# Mutating a minibinder against proteasome assembly chaperone 4

The target was proteasome assembly chaperone 4 from Galerucinae.

Target sequence: MTKTSGEQHIEYVPSKLLTNIFQLDVLERKITCQVIKMKDSVIIYVNENDTPEFNNLALAMKDRYSSEPISTVLVGDFNEDFSKNTTSKLCKKLNKVVFLSCNVSQDRLLMPLLEKQIYEKIKSSPDMF

Starting binder: SKIEELKKDYKDFKANGFIPFIGLDAVIYKEGDEIKGDVDADPDSKDAKAAKIILEHIKSQLN

Here is the predicted structure of the unmutated complex.
């Protein structure tokens, strides 16, 4: 049996930071989701490929006094209902703190389908989250 | 600069399965025993504000 050296000089901490990426086809549009998975939280970045933006961020976390999560907009338009509502639903589904940045045109037909496909991805590939 | 070095890896994102952010030049790295994050954006922009919140959260989770 080979003895293992105990030296640890320079080491990334990549084992604590898991990054996953996938694409969804929603209404003939290609939407990219990037997920940064951590033990008790997850960061989800959603965008369309041709205009990457990071100008909004919502947060949701479990509420001590309610089965419904608390959600808020940290950056961006205070009245962006999709981001707050979706972030709350994701927090409830994943049972984790969720940060969401969603950078897709707000389209009444697209957004429910996008949300549904993200849920289906959580179901089929829970290890990504 | 470290951001410029990681920009090359960012462009290869799908091919290599690497990289945290699309839309901002932001990186997380280890220097000595310290976890650091840098953002290459106008500090007054919404993008920089969002990136900084995310980087501080990630740093808190790695320590």
């Amino acid at each position: 049996m080979t003895k293992t050296s105990g030296e640890q000089h320079i080491e990334y901490v990549p084992s604590k930071l898991l990054t996953n990426i996938f694409q969804l086809d929603v209404l003939e549009r290609k939407i990219t989701c990037q997920v940064i998975k951590m033990k008790d939280s997850v960061i989800i970045y959603v965008n369309e490929n041709d205009t990457p933006e990071f100008n909004n961020l919502a947060l949701a976390m479990k509420d001590r006094y309610s089965s419904e999560p608390i959600s808020t907009v940290l950056v961006g338009d205070f009245n962006e209902d999709f981001s707050k509502n979706t972030t709350s639903k994701l927090c409830k589904k994943l049972n984790k703190v969720v940060f969401l940045s969603c950078n897709v045109s707000q389209d009444r037909l697209l957004m429910p389908l996008l949300e549904k496909q993200i849920y289906e991805k959580i179901k089929s590939s829970p290890d990504m989250f | 600069s470290k951001i410029e070095e990681l920009k090359k890896d960012y462009k290869d994102f799908k091919a290599n399965g690497f990289i945290p952010f699309i839309g901002l030049d932001a990186v997380i790295y280890k220097e000595g025993d310290e976890i650091k994050g840098d953002v290459d954006a106008d500090p007054d922009s919404k993008d920089a504000k969002a990136a900084k919140i995310i980087l501080e959260h990630i740093k808190s989770q790695l320590n």

All structures and binding outcomes here are predictions, with no measured affinities behind them.

## The binder's central loop and second strand

Trial 1 made I22->V, D38->E and L55->M and scored level with the template, the best design so far. The shorter loop residue at 22 still touched target Y45 but lost its backbone hydrogen bond there and its contact with target P52. Positions 38 and 55 made no lasting target contact.

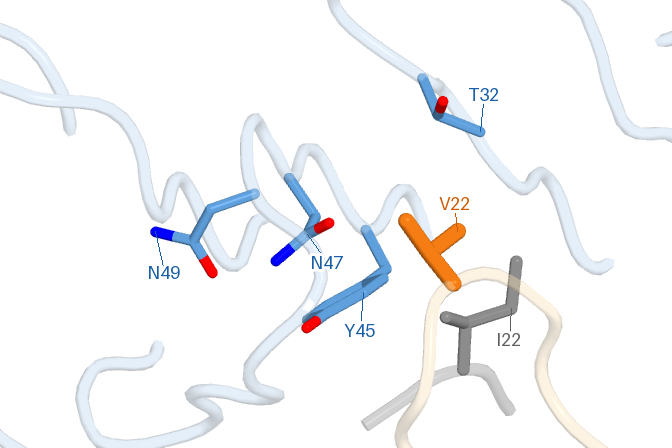
I22->V near target T32 and Y45, with the old binder overlaid on the new pose (old side chain gray, new orange, target blue). Here and below, any dashes link polar atoms that lie close in one sampled model; some don't hold up in repeat predictions, and the text doesn't count them.

In trial 2, K36->V, D38->E and L55->M left predicted affinity essentially unchanged. None of these positions engaged the target before or after, although binder P20 lost a backbone hydrogen bond to target Q34.

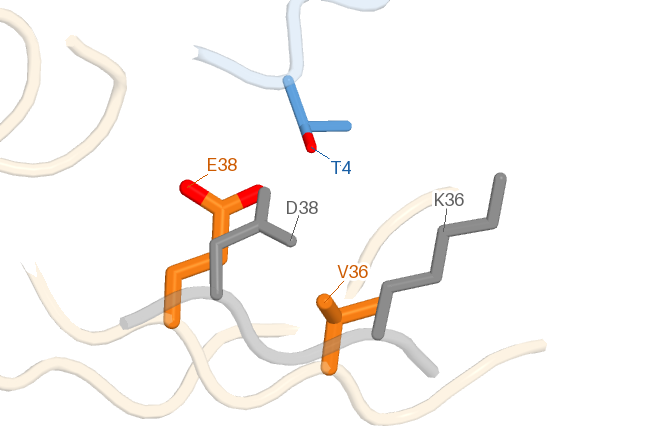
D38->E and K36->V, with target T4.

## The second helix

Trial 3 combined F13->L, I54->V and L62->F, which were predicted to be tolerated. In a shifted pose, the smaller V54 kept target I43, F54 and L57 but no longer reached F99. F62 lay against target L17 instead of K16, and position 13 stayed off the interface.

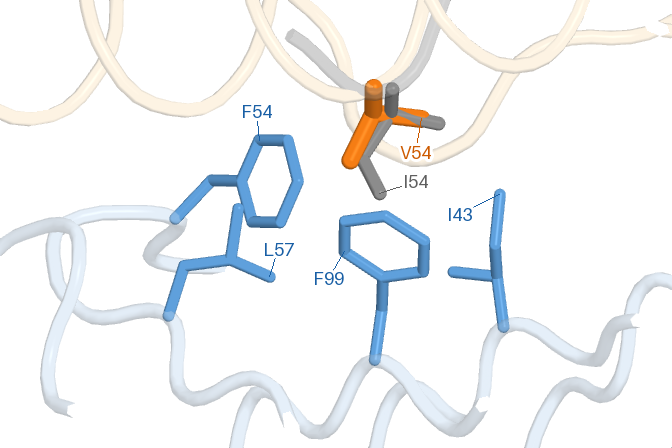
I54->V among target I43, F54, L57 and F99.

With D47->N, I58->F and Q61->H, trial 4 scored far below the template and yielded no reliable complex. Binder D47 had hydrogen-bonded to the backbone of target F54, I58 had rested against target L17 and I43, and Q61 against target M38. A ring at 58 may have been too bulky, but no mutation was tested alone.

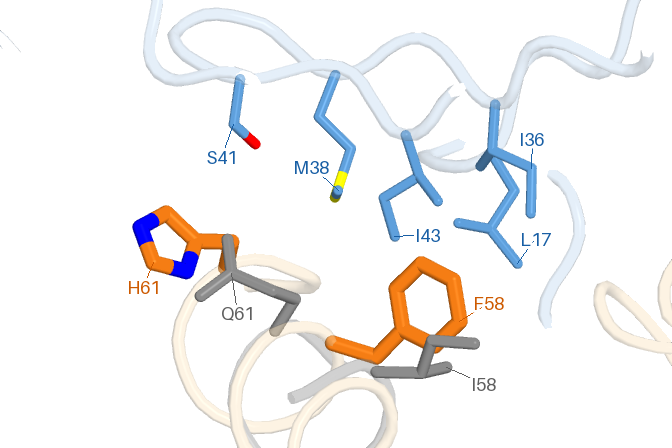
I58->F and Q61->H near target L17, M38, S41 and I43.

Trial 5, I53->L with Q61->I, underperformed in silico. L53 still met target L57 and L74, and I61 still met target M38, so the contacts did not explain the decline.

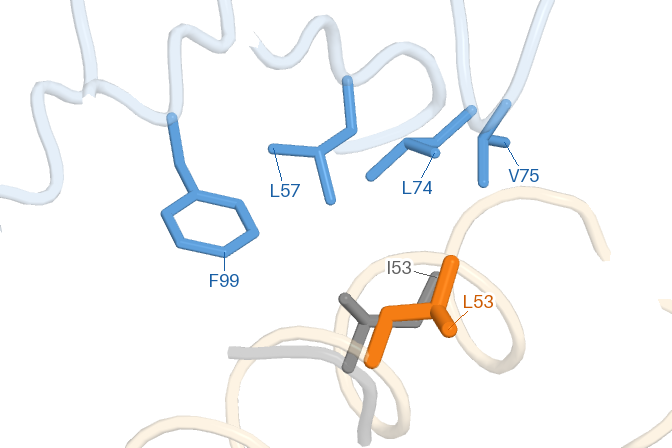
I53->L beside target L57, L74 and V75.

Predicted affinity fell steeply for K49->I and I58->Y in trial 6, again without a trustworthy pose. Binder K49 had lain against target V75. Both variants with an aromatic residue at 58 had now fared badly, suggesting limited room beside target L17 and I43.

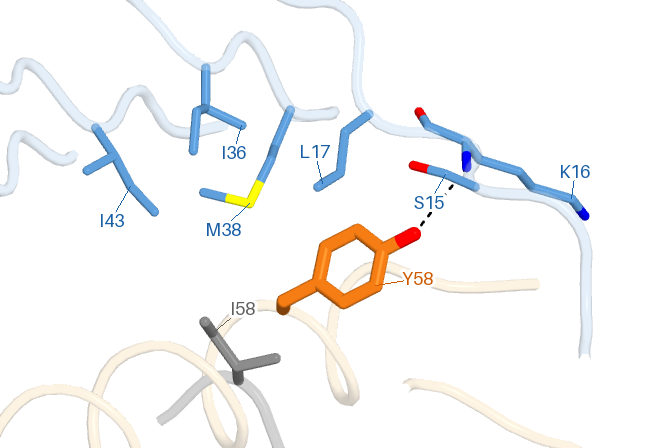
I58->Y near target L17, I36, M38 and I43.

## The central loop and first strand

The calculation was indifferent to I22->W and Q61->N in trial 7. Tryptophan stayed against target Y45 and gained packing and a hydrogen bond with target Q34, but gave up target P52 and the backbone bond to Y45, perhaps an even trade. N61 remained on target M38.

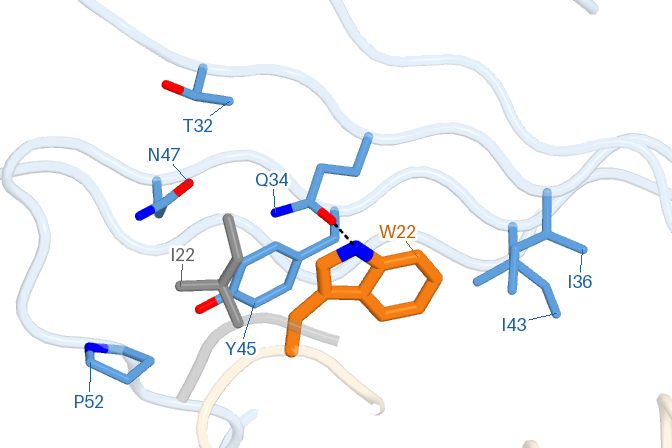
I22->W near target Q34, Y45 and P52.

Trial 8 introduced P20->A, F21->W and K30->E and was disfavored by the calculation. The binder moved, A20 lost the bond to target Q34, and W21 left target I36 and F54 for P52. E30 exchanged target E11 and Y12 for hydrogen bonds with S15 and the K16 backbone. These may not have repaid the lost hydrophobic packing, since binder D47 and A51 also left target F54.

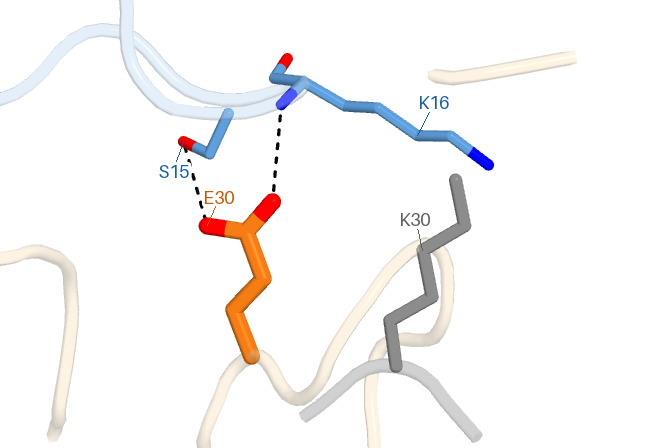
K30->E beside target S15 and K16, with the old binder overlaid on the new pose.

In trial 9, K30->R, D44->N and D47->Q were predicted to be tolerated. R30 retained only target Y12, and position 44 remained out of contact. Q47 still touched target F54 but lost the hydrogen bond to it and the contact with target N55, so neither appeared essential.

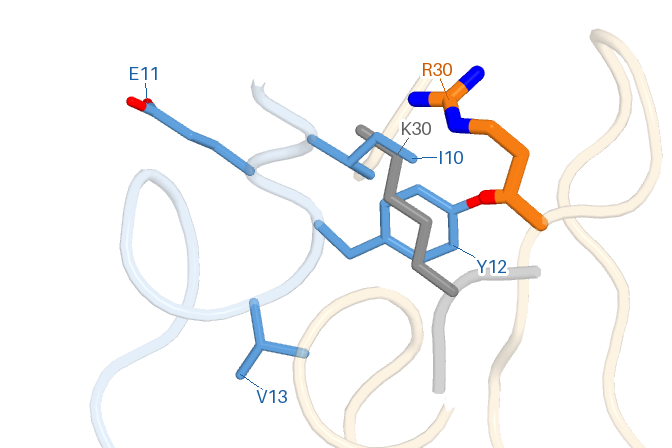
K30->R beside target E11 and Y12.

Trial 10 brought together I22->V, K30->P and K36->V, scored far above the template and replaced it. In a new pose, V22 kept its bond to target Y45 and its contact with P52, and added a backbone-to-backbone hydrogen bond with target F54. Binder Y10 settled onto target D50 and P52, and binder F18 onto target I36. P30 released target E11 and Y12, while position 36 still had no steady partner. Both valines had appeared in neutral trials, so the proline may have allowed the repositioning, though it was never isolated.

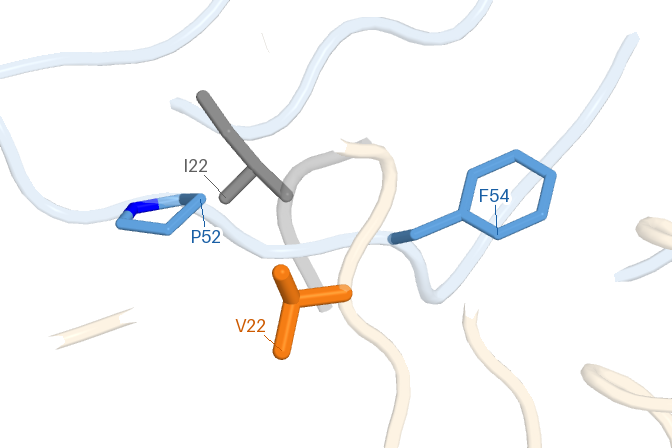
I22->V beside target P52 and F54, with the old binder overlaid on the new pose.

## The first helix and central loop

Y10->I, K14->V and I19->P were predicted to be severely damaging in trial 11, which gave no dependable pose. Y10 had covered target D50 and P52, and K14 had touched target I21. I19 had packed against target I21, Q34 and Y45, with a backbone hydrogen bond to Q34. Shorter helix side chains and a proline, which lacks an amide hydrogen, could each have disrupted this arrangement.

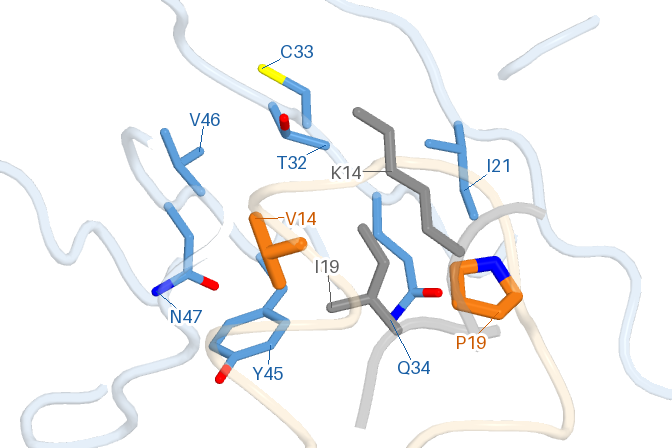
I19->P and K14->V near target I21, Q34 and Y45, with the variant overlaid on the template's pose.

Trial 12, with G17->S, F18->Y and D33->S, underperformed badly in silico. Where glycine had grazed target T19, I21 and Q34, S17 met target L17. The more polar Y18 left target I36, and S33 lost a faint contact with target P14. The shifted pose also separated binder Y10 and I19 from target P52 and I21, respectively, suggesting a loop sensitive to small additions.

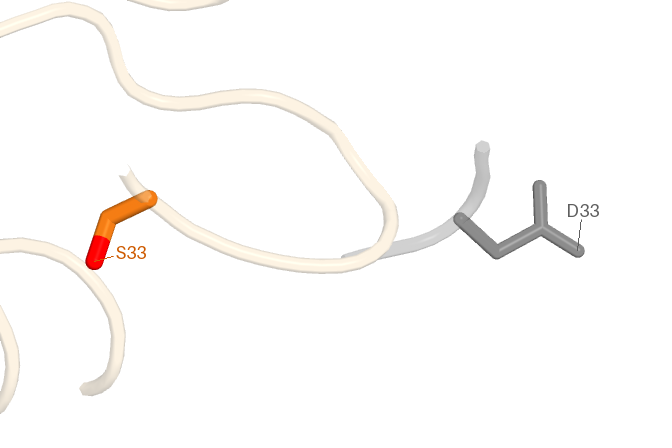
D33->S, with the old binder overlaid on the new pose and no target residue close enough to draw.

Predicted affinity dropped sharply with I19->M and V39->T in trial 13. The longer, unbranched methionine kept touching target Q34 but traded I21, Y45 and the backbone bond for T19, V35 and I36. Position 39 had no steady contact either way. The binder shifted, and its Y10 and F18 lost their former partners, which probably contributed.

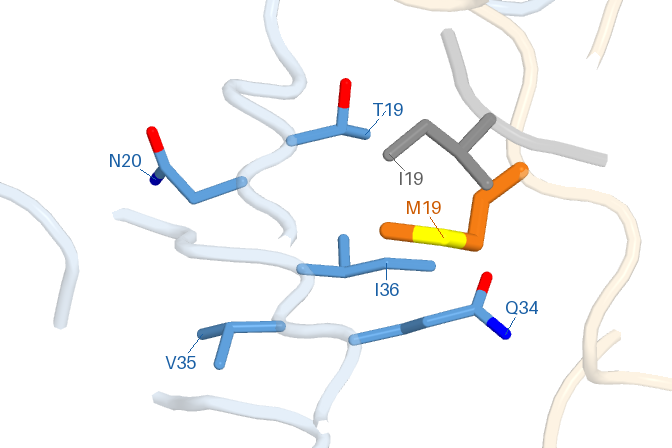
I19->M near target T19, Q34, V35 and I36, with the old binder overlaid on the new pose.

## The central loop, second strand and second helix

Trial 14 carried V22->K, K52->F and I58->L and was strongly disfavored. The charged K22 lost all of valine's contacts, including both backbone bonds. L58 kept target I43 but swapped L17 for M38, and position 52 stayed clear of the target. As the pose changed, binder Y10 and I19 also lost contacts, pointing to a displaced loop.

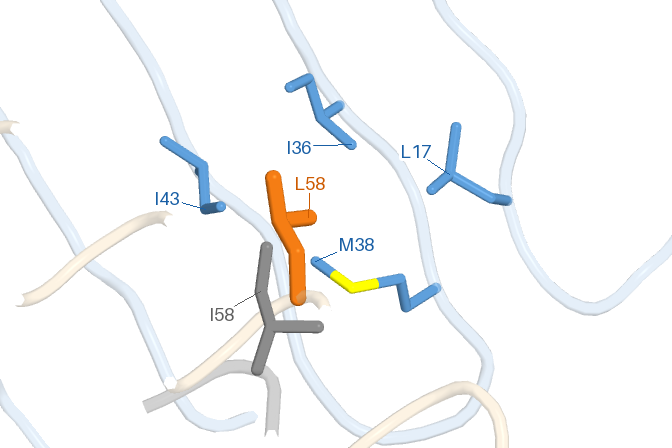
I58->L near target L17, M38 and I43, with the old binder overlaid on the new pose.

In trial 15, D38->E and L55->M outperformed the template in silico and were carried forward. Both positions had lacked target contacts. Now the longer E38 reached target I10, and M55 packed against target E11 and V13. Binder K59 also touched target V13 and formed a salt bridge with E11. The pair had brought no gain in trials 1 and 2, so its value probably depended on the pose adopted in trial 10.

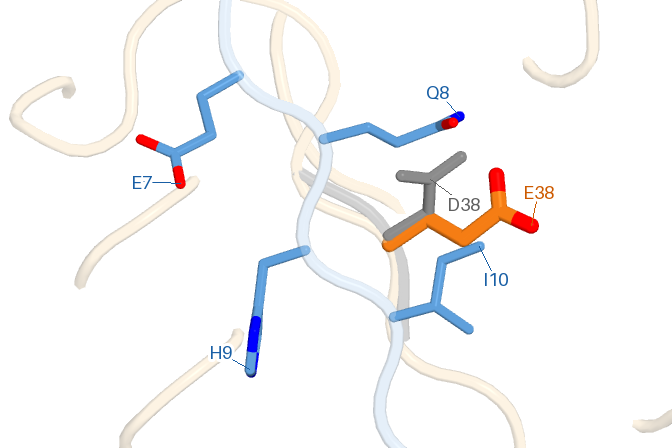
D38->E beside target Q8, H9 and I10.

Trial 16 made V22->P and E38->D and scored far below the template. P22 touched target Y45 and P52 but made neither of valine's backbone bonds, consistent with proline's missing amide hydrogen. The shorter D38 no longer reached target I10. The pose shifted, costing binder Y10 its contacts with target D50 and P52, and binder K14 its salt bridge to D50.

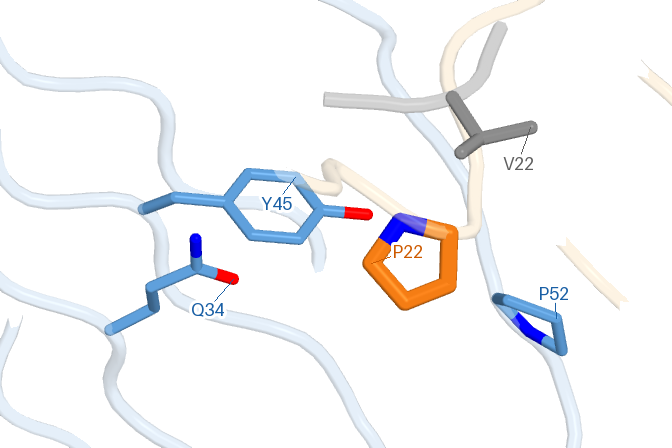
V22->P near target Y45 and P52, with the old binder overlaid on the new pose.

## The complete interface

The best design came from trial 15 and carried I22->V, K30->P, K36->V, D38->E and L55->M. It scored far above the starting binder, with a confidently predicted interface.

Final binder: SKIEELKKDYKDFKANGFIPFVGLDAVIYPEGDEIVGEVDADPDSKDAKAAKIIMEHIKSQLN

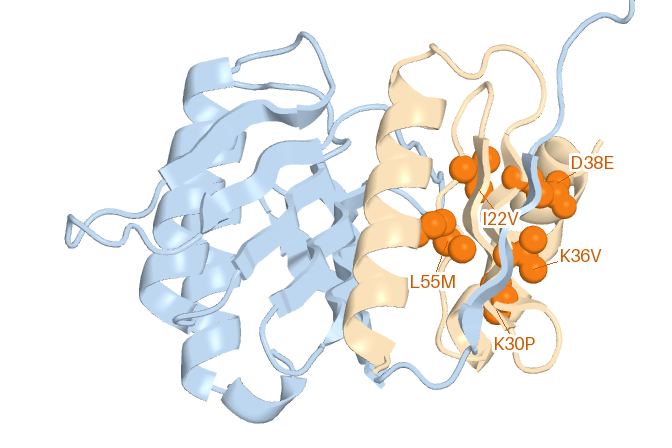
The final complex, with the target pale blue, the binder pale orange and the mutated side chains as orange spheres.

The predictions favor a binder that grips three regions. Its second helix presents compact hydrophobic residues, A50, I53, I54 and I58, to target L17, I43, F54, L57, L74, V75 and F99. Its central loop places F18, I19 and F21 against target I21, I36, Y45 and F54, while V22 supplies backbone hydrogen bonds and the neighboring Y10 and K14 engage target D50. Finally, binder I35, G37 and V39 pair with the backbone of target V13, E11 and H9 as in a β-sheet, supported by the long side chains of binder E38, M55 and K59.

The calculations disfavored variants with an aromatic residue or leucine at binder position 58, proline or methionine at 19, and proline or lysine at 22. Because each came with other mutations, these are cautions rather than isolated effects.